The target was cytochrome c from Nevskiaceae.

Target sequence: MKNPYTPAWGLVFIAAAALAGCNKPKLDPATEAVMKERHDGFEKIGDNFKLVNDKLKAGGGLDEETAAAARTISVEATKIANWFPQGSGPETGAKTEAKADIWSNPDDFGKKREDLVTESARWAQLADAGDAAGFAAQTKTVGGTCKACHDSYRQKKK

Starting minibinder: GALKREAIRLAQQYFRDQERRYEEAMREIRERGDGDDDDEDDAAMYAAFLQNMRKEQRKILRAILNA

Co-folded model of the target and the binder:
């Protein structure tokens, strides 16, 4: 049975089928999406922490901008628990700074994640209360929770 | 007047209290080991905090005197 639509639409359908179903690459779309969300989420946390830290070091303090940055970090920190499903680490061959140790030390990673959640929530509460001294000091504690996790679970450059 | 002098006294007390609270908080952070173990950064942060408090104090005292 010869169908004049088959040659042109067949090539289009073959290309679409190769993209959609029978050609399964090493990374599935869900794993790729979570690894991107993870990267973008930590970049957002880092950018907001740098904003606060730089303003404080320049003789600034608690203001609308630093309060908003601290609130943003507190919200993003609650999402970290969703960013590390099994199969999303360096074993994928995709670029990631995450060390495999995250998945082999879930209790310690979980504690360090919860420390950031707790300390950044307190940071946001101090901002909302207008507590300039408490806010400035808590920035060091939040920075310490970032460092504790990075020291154990972030891949060093060469 | 008397109201202005009292406002100045309360403002100055507030900034002394802010400095004391920061020093206390940073001491506790160091004692618990909760910070990032960067003594030079801690010193820079303290100096910057005092600079900010002095700046805010000048703004408030100027506003009181001009009221």
């Amino acid at each position: 049975m010869k169908n004049p639509y088959t040659p042109a639409w067949g090539l289009v359908f073959i290309a679409a089928a190769a993209l959609a179903g029978c050609n399964k690459p090493k990374l599935d779309p869900a794993t790729e999406a979570v690894m991107k969300e993870r990267h973008d989420g930590f970049e957002k946390i880092g950018d907001n922490f740098k904003l606060v830290n730089d303003k404080l070091k320049a003789g600034g303090g608690l203001d609308e901008e630093t309060a908003a940055a601290a609130r943003t970090i507190s919200v993003e920190a609650t999402k970290i628990a969703n960013w590390f499903p099994q199969g999303s680490g360096p074993e994928t061959g995709a670029k990631t700074e995450a060390k495999a140790d995250i998945w082999s030390n879930p209790d310690d990673f979980g504690k360090k994640r919860e420390d950031l959640v707790t300390e950044s929530a307190r940071w946001a509460q101090l901002a909302d209360a207008g507590d300039a001294a408490g806010f400035a000091a808590q920035t060091k504690t939040v920075g310490g929770t970032c460092k504790a996790c990075h020291d154990s679970y972030r891949q060093k450059k060469k | 007047g008397a109201l202005k002098r009292e406002a100045i006294r309360l403002a100055q007390q507030y900034f002394r209290d802010q400095e004391r609270r920061y020093e206390e908080a940073m001491r506790e952070i160091r004692e618990r080991g909760d910070g990032d173990d960067d003594d030079e950064d801690d010193a820079a942060m303290y100096a910057a905090f005092l600079q900010n408090m002095r700046k805010e104090q000048r703004k408030i005292l100027r506003a009181i005197l001009n009221a």

All structures and outcomes were computed rather than measured, with each effect derived by comparing predicted interfaces.

## Round 1

The binder with aspartate 41 to valine, aspartate 42 to asparagine and asparagine 52 to phenylalanine was a weaker predicted hit than the incumbent, the starting design. On its second helix, Asp41 had formed salt bridges with target Lys57 and Lys140, and Asp42 with Lys140. Val41 made no stable contact, Asn42 only hydrogen-bonded to Lys140, and Phe52 lay against target Gly60 and Gly61. Removing both charges may have contributed.

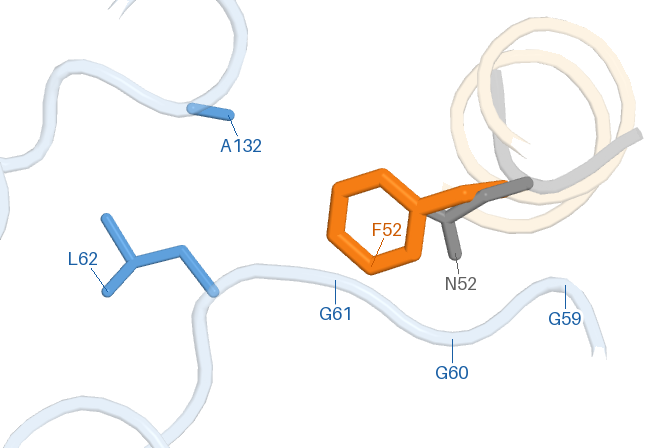
Asparagine 52 to phenylalanine near target Gly59 to Leu62, with the old side chain gray, the new one orange and target residues blue. Throughout, dashed lines are the polar contacts of just the one model drawn; the text follows the consensus of the predictions, so the two can differ.

## Round 2

Methionine 45 to phenylalanine gave a looser predicted binder than the incumbent. The ring kept methionine's packing on target Leu56 and Lys57 and added Thr139 and Lys140, but binder Tyr22 lost target Ala133. The rigid side chain may have disturbed neighboring packing.

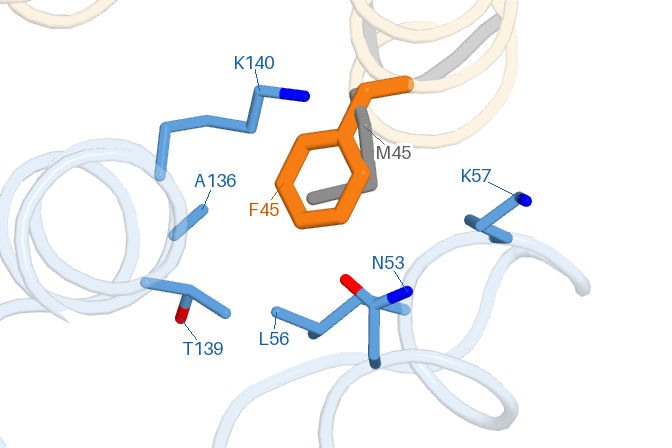
Methionine 45 to phenylalanine among target Leu56, Lys57, Thr139 and Lys140.

## Round 3

Between the incumbent and the glycine 35 to histidine variant, the better predicted binder was the incumbent, by far. Gly35, in the binder's loop, had only grazed target Lys140 and Gly144, whereas histidine packed against Lys140. Added contact did not explain the loss; perhaps the loop needed glycine's backbone freedom here.

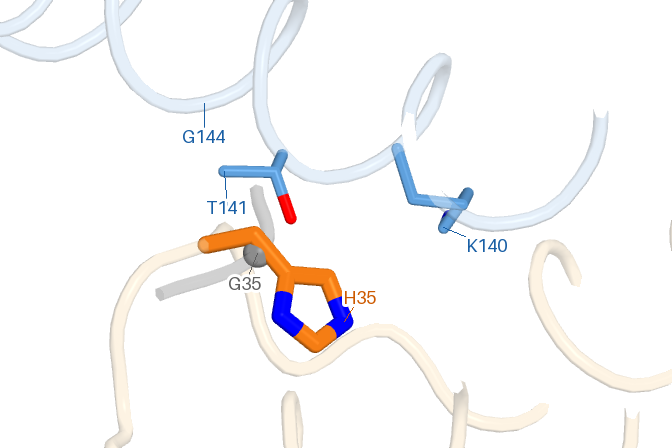
Glycine 35 to histidine near target Lys140, Thr141 and Gly144.

## Round 4

With aspartate 42 to glutamate, alanine 48 to glycine and asparagine 52 to threonine, the binder was expected to grip far more loosely than the incumbent. No reliable pose emerged. The original residues had met target Lys140, Lys57 and the Gly59–Gly60 loop, respectively. Glycine and threonine both favor helices less than alanine does, so the second helix may have suffered.

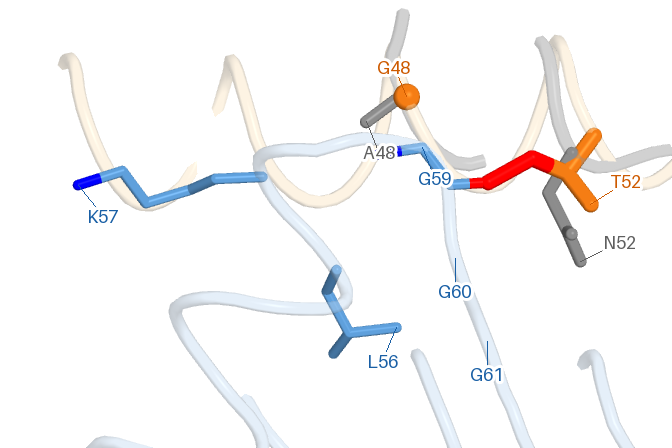
Asparagine 52 to threonine and alanine 48 to glycine near target Lys57, Gly59 and Gly60.

## Round 5

When aspartate 38 to arginine went into the binder's loop, predicted affinity held, and the incumbent stayed. Asp38 had brushed target Lys140, while arginine found no lasting partner. Binder Asp36 and Asp41 lost their salt bridges and Gln51 gained packing on target Gly59, suggesting that those bridges were not indispensable.

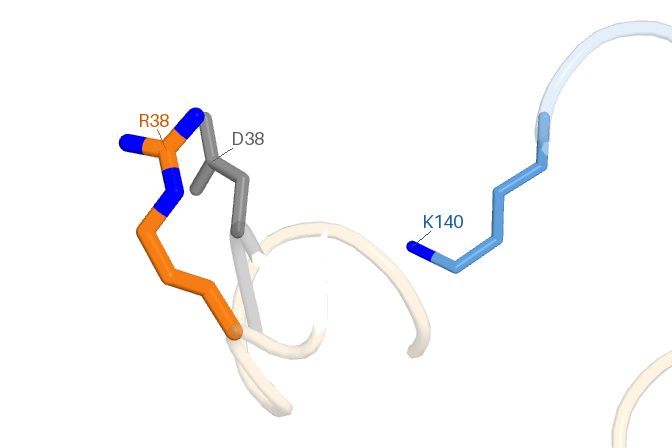
Aspartate 38 to arginine near target Lys140.

## Round 6

Together, aspartate 34 to glutamine, aspartate 42 to glutamine and asparagine 52 to histidine greatly destabilized the modelled complex relative to the incumbent. Position 34 remained peripheral, Gln42 lost the salt bridge to target Lys140, and His52 touched target Gly60 and Gly61 instead of Gly59 and Gly60. Reduced negative charge near the lysine was a plausible, unisolated cause.

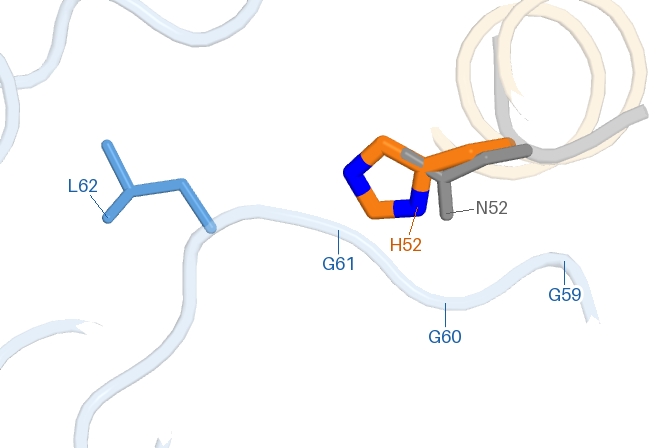
Asparagine 52 to histidine beside target Gly59 to Leu62.

## Round 7

The binder with aspartate 37 to glycine was a stronger predicted hit and became the incumbent. Neither residue made steady contact with the target, so contacts offered no explanation. Glycine may have eased the loop's turn or reduced repulsion among its crowded aspartates.

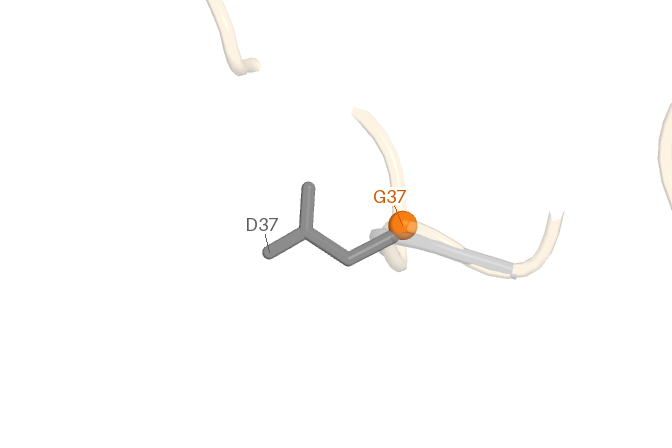
Aspartate 37 to glycine, with no target residue close enough to draw.

## Round 8

Aspartate 38 to proline produced a far looser predicted binder than the incumbent. The slight contact with target Lys140 vanished, as did binder Asp41's bridge to it, although binder Ile29 gained packing there. Since arginine had been tolerated earlier, proline's constrained backbone was a likelier cause than lost charge.

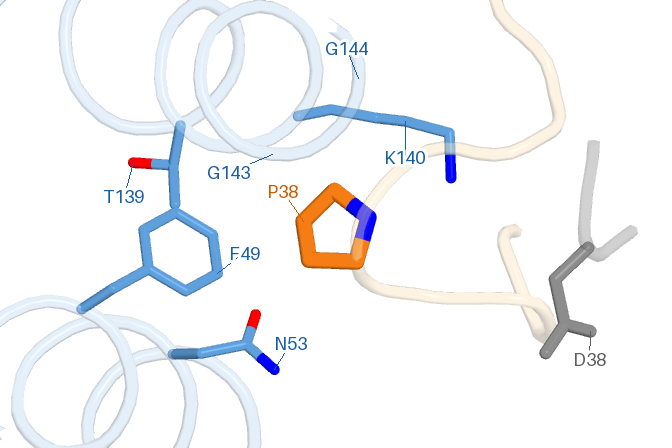
Aspartate 38 to proline near target Lys140, Gly143 and Gly144, with the old binder laid onto the new pose.

## Round 9

Of the incumbent and a variant with tyrosine 22 to glutamate, methionine 26 to tyrosine and asparagine 52 to glutamate, the predictions strongly preferred the incumbent. The variant could not be placed confidently. On the binder's first helix, Tyr22 had covered target Ala133, Ala136 and Ala137, and Met26 had met Ala137 and Lys140. A charge probably suited that nonpolar patch poorly.

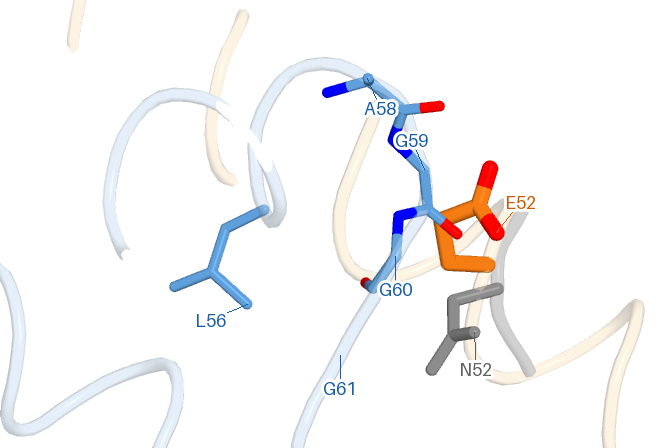
Asparagine 52 to glutamate near target Gly59 to Gly61, with the variant laid onto the earlier design's pose.

## Round 10

Once asparagine 52 to tyrosine was made, the modelled grip was about as tight as the incumbent's. Tyrosine traded target Gly59 for Gly61, kept Gly60 and hydrogen-bonded to the backbone of Leu62. A flat ring can lie close against glycines, but this brought no clear gain and was not kept.

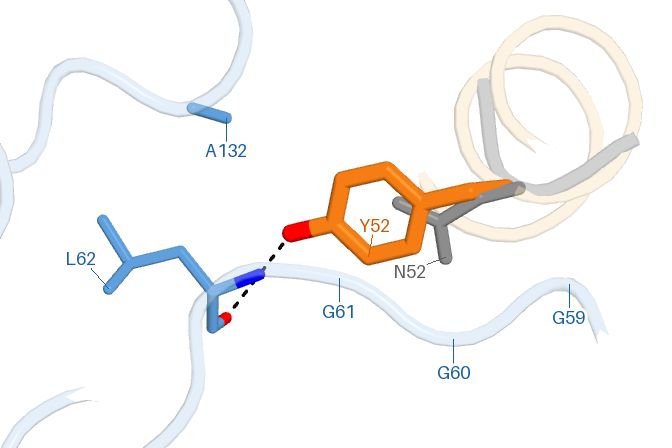
Asparagine 52 to tyrosine beside target Gly59 to Leu62.

## Round 11

With methionine 26 to phenylalanine, aspartate 41 to arginine and glutamine 51 to methionine, predicted affinity fell far below the incumbent's. No dependable pose remained. Arginine put a positive charge where aspartate had paired with target Lys57 and Lys140, making repulsion plausible, though the ring replacing Met26 might also have fitted poorly against target Ala137.

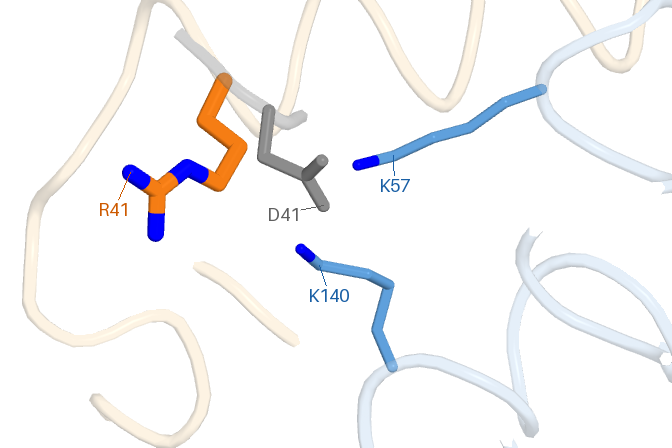
Aspartate 41 to arginine near target Lys57 and Lys140, with the variant laid onto the earlier design's pose.

## Round 12

Alanine 25 to leucine, aspartate 34 to threonine and asparagine 52 to tyrosine stabilized the modelled complex, and all three entered the incumbent. Leu25 packed on target Ala137, which alanine had scarcely reached, and binder Arg21 gained packing on target Ala133. Thr34 stayed peripheral, while Tyr52 again bonded to the backbone of target Leu62. Tyrosine alone had been neutral, so the gain presumably needed at least one of the other mutations.

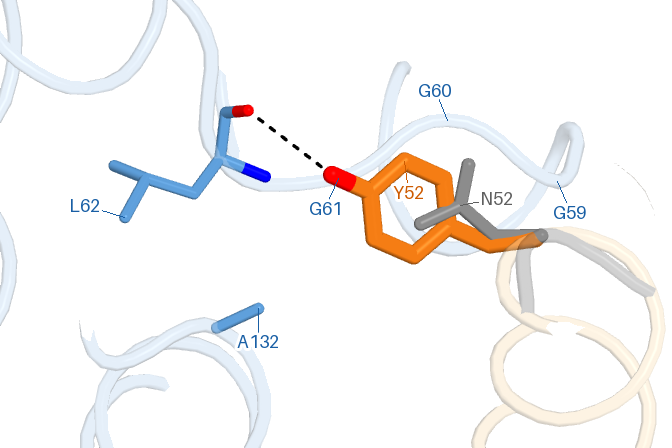
Asparagine 52 to tyrosine near target Gly60, Gly61 and Leu62.

## Round 13

The binder with tyrosine 22 to phenylalanine, aspartate 36 to tyrosine and methionine 45 to phenylalanine was a comparable predicted hit, leaving the incumbent in place. Phe22 still covered all three target alanines. Tyr36 exchanged its salt bridge with target Lys140 for backbone hydrogen bonds and packing on Gly143. Phe45 added target Ala136 and Lys140, while binder Asp41 lost its bridge to Lys57. Gains and losses may have cancelled.

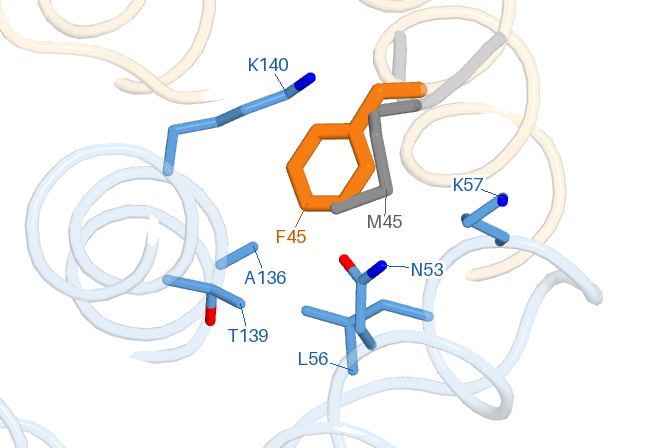
Methionine 45 to phenylalanine among target Leu56, Lys57, Ala136 and Lys140.

## Round 14

Tyrosine 22 to glutamate, on its own, gave a far looser predicted binder than the incumbent, with no trustworthy pose. Target Ala133, Ala136 and Ala137 offered methyl groups for a ring to cover but no charge to pair with glutamate. This mutation could therefore have sufficed for the loss in round 9.

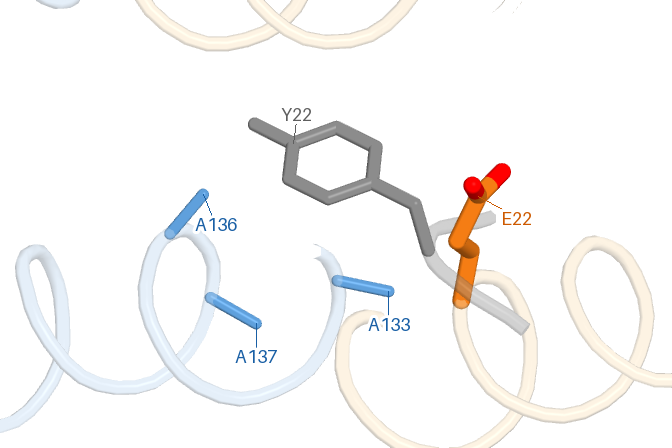
Tyrosine 22 to glutamate by target Ala133, Ala136 and Ala137.

## Round 15

Between the incumbent and a variant with arginine 21 to lysine, tyrosine 22 to phenylalanine and glutamine 51 to arginine, neither was predicted to bind better, so the incumbent remained. Lys21 preserved the salt bridge to target Asp131, and Phe22 the alanine packing. Arg51 turned a marginal contact into a hydrogen bond with the backbone of target Lys57. Retaining the charge and the ring apparently sufficed.

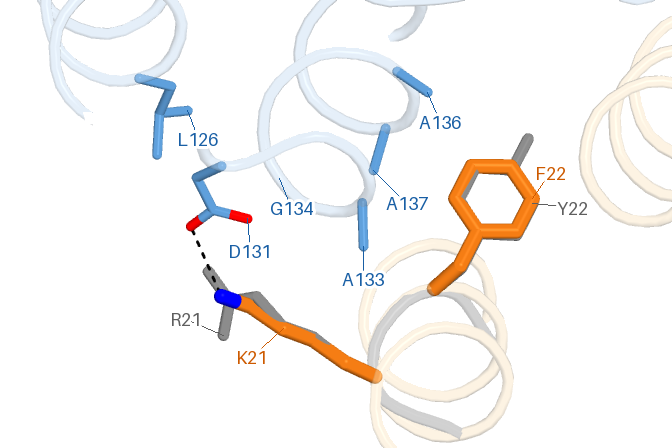
Tyrosine 22 to phenylalanine and arginine 21 to lysine near target Asp131, Ala133, Ala136 and Ala137.

## Round 16

After glutamine 18 to glutamate, leucine 25 to alanine and tyrosine 52 to asparagine, the expected grip was looser than the incumbent's. Glu18 kept its hydrogen bond to the backbone of target Ala133 but brought like charge near Asp131. The two reversions gave up packing on target Ala137 and the bond to Leu62. Any of these could have contributed.

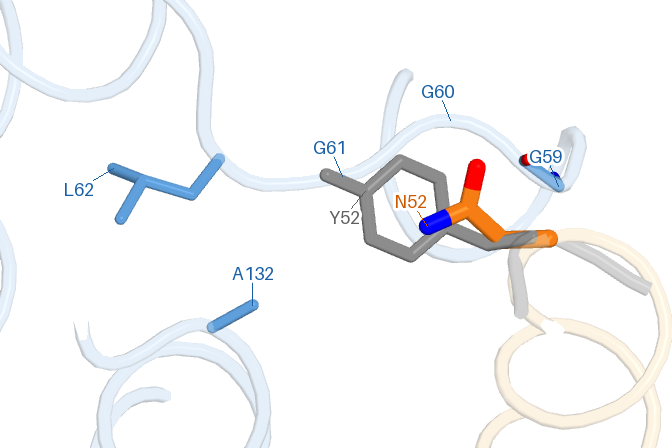
Tyrosine 52 to asparagine beside target Gly59 to Leu62.

## Round 17

When arginine 21 to phenylalanine, aspartate 38 to tryptophan and tyrosine 52 to asparagine were introduced, predicted affinity fell far below the incumbent's. The pose became uncertain. Phenylalanine could not replace arginine's salt bridge to target Asp131, a possible cause that could not be separated from the bulky loop residue or the reversion.

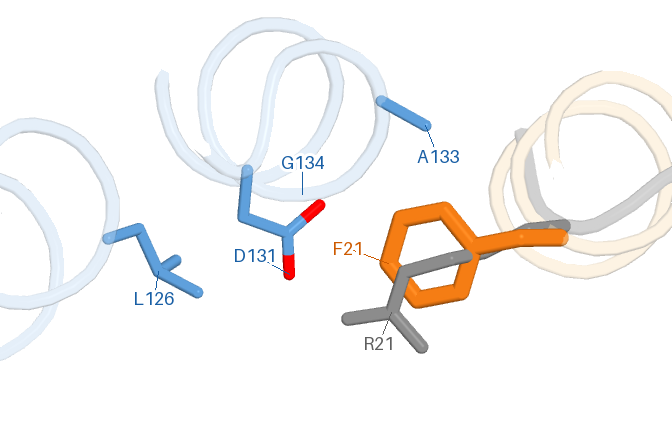
Arginine 21 to phenylalanine near target Asp131 and Ala133, with the variant laid onto the earlier design's pose.

## What the predictions favored

The best design came from round 12 and carried Leu25, Thr34, Gly37 and Tyr52. It had a confidently modelled interface and was predicted to bind far better than the start.

Final minibinder: GALKREAIRLAQQYFRDQERRYEELMREIRERGTGDGDDEDDAAMYAAFLQYMRKEQRKILRAILNA

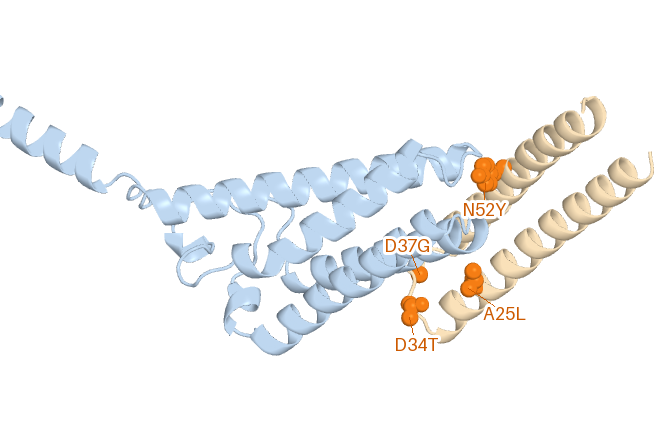
The final complex, with the target pale blue, the binder pale orange and side chains differing from the start as orange spheres.

The predictions favored nonpolar cover for target Ala133, Ala136 and Ala137: an aromatic ring at binder position 22, supported by Leu25, Met26, Ile29 and Phe49. Met45 and Ala48 packed against target Lys57, with Met45 also reaching Leu56. Tyr52 fitted the target's glycine loop, though it was neutral alone.

Around this core, the favored designs placed a positive residue at binder position 21 and neutral Gln18 near target Asp131, with aspartates at 41 and 42 facing the target lysines. That evidence came mostly from combined mutations, and some salt bridges proved dispensable. In the binder's loop, the predictions favored glycine at 35 and 37. The clearest mutations to avoid were glutamate at 22, histidine at 35 and proline at 38, with phenylalanine alone at 45 a smaller setback.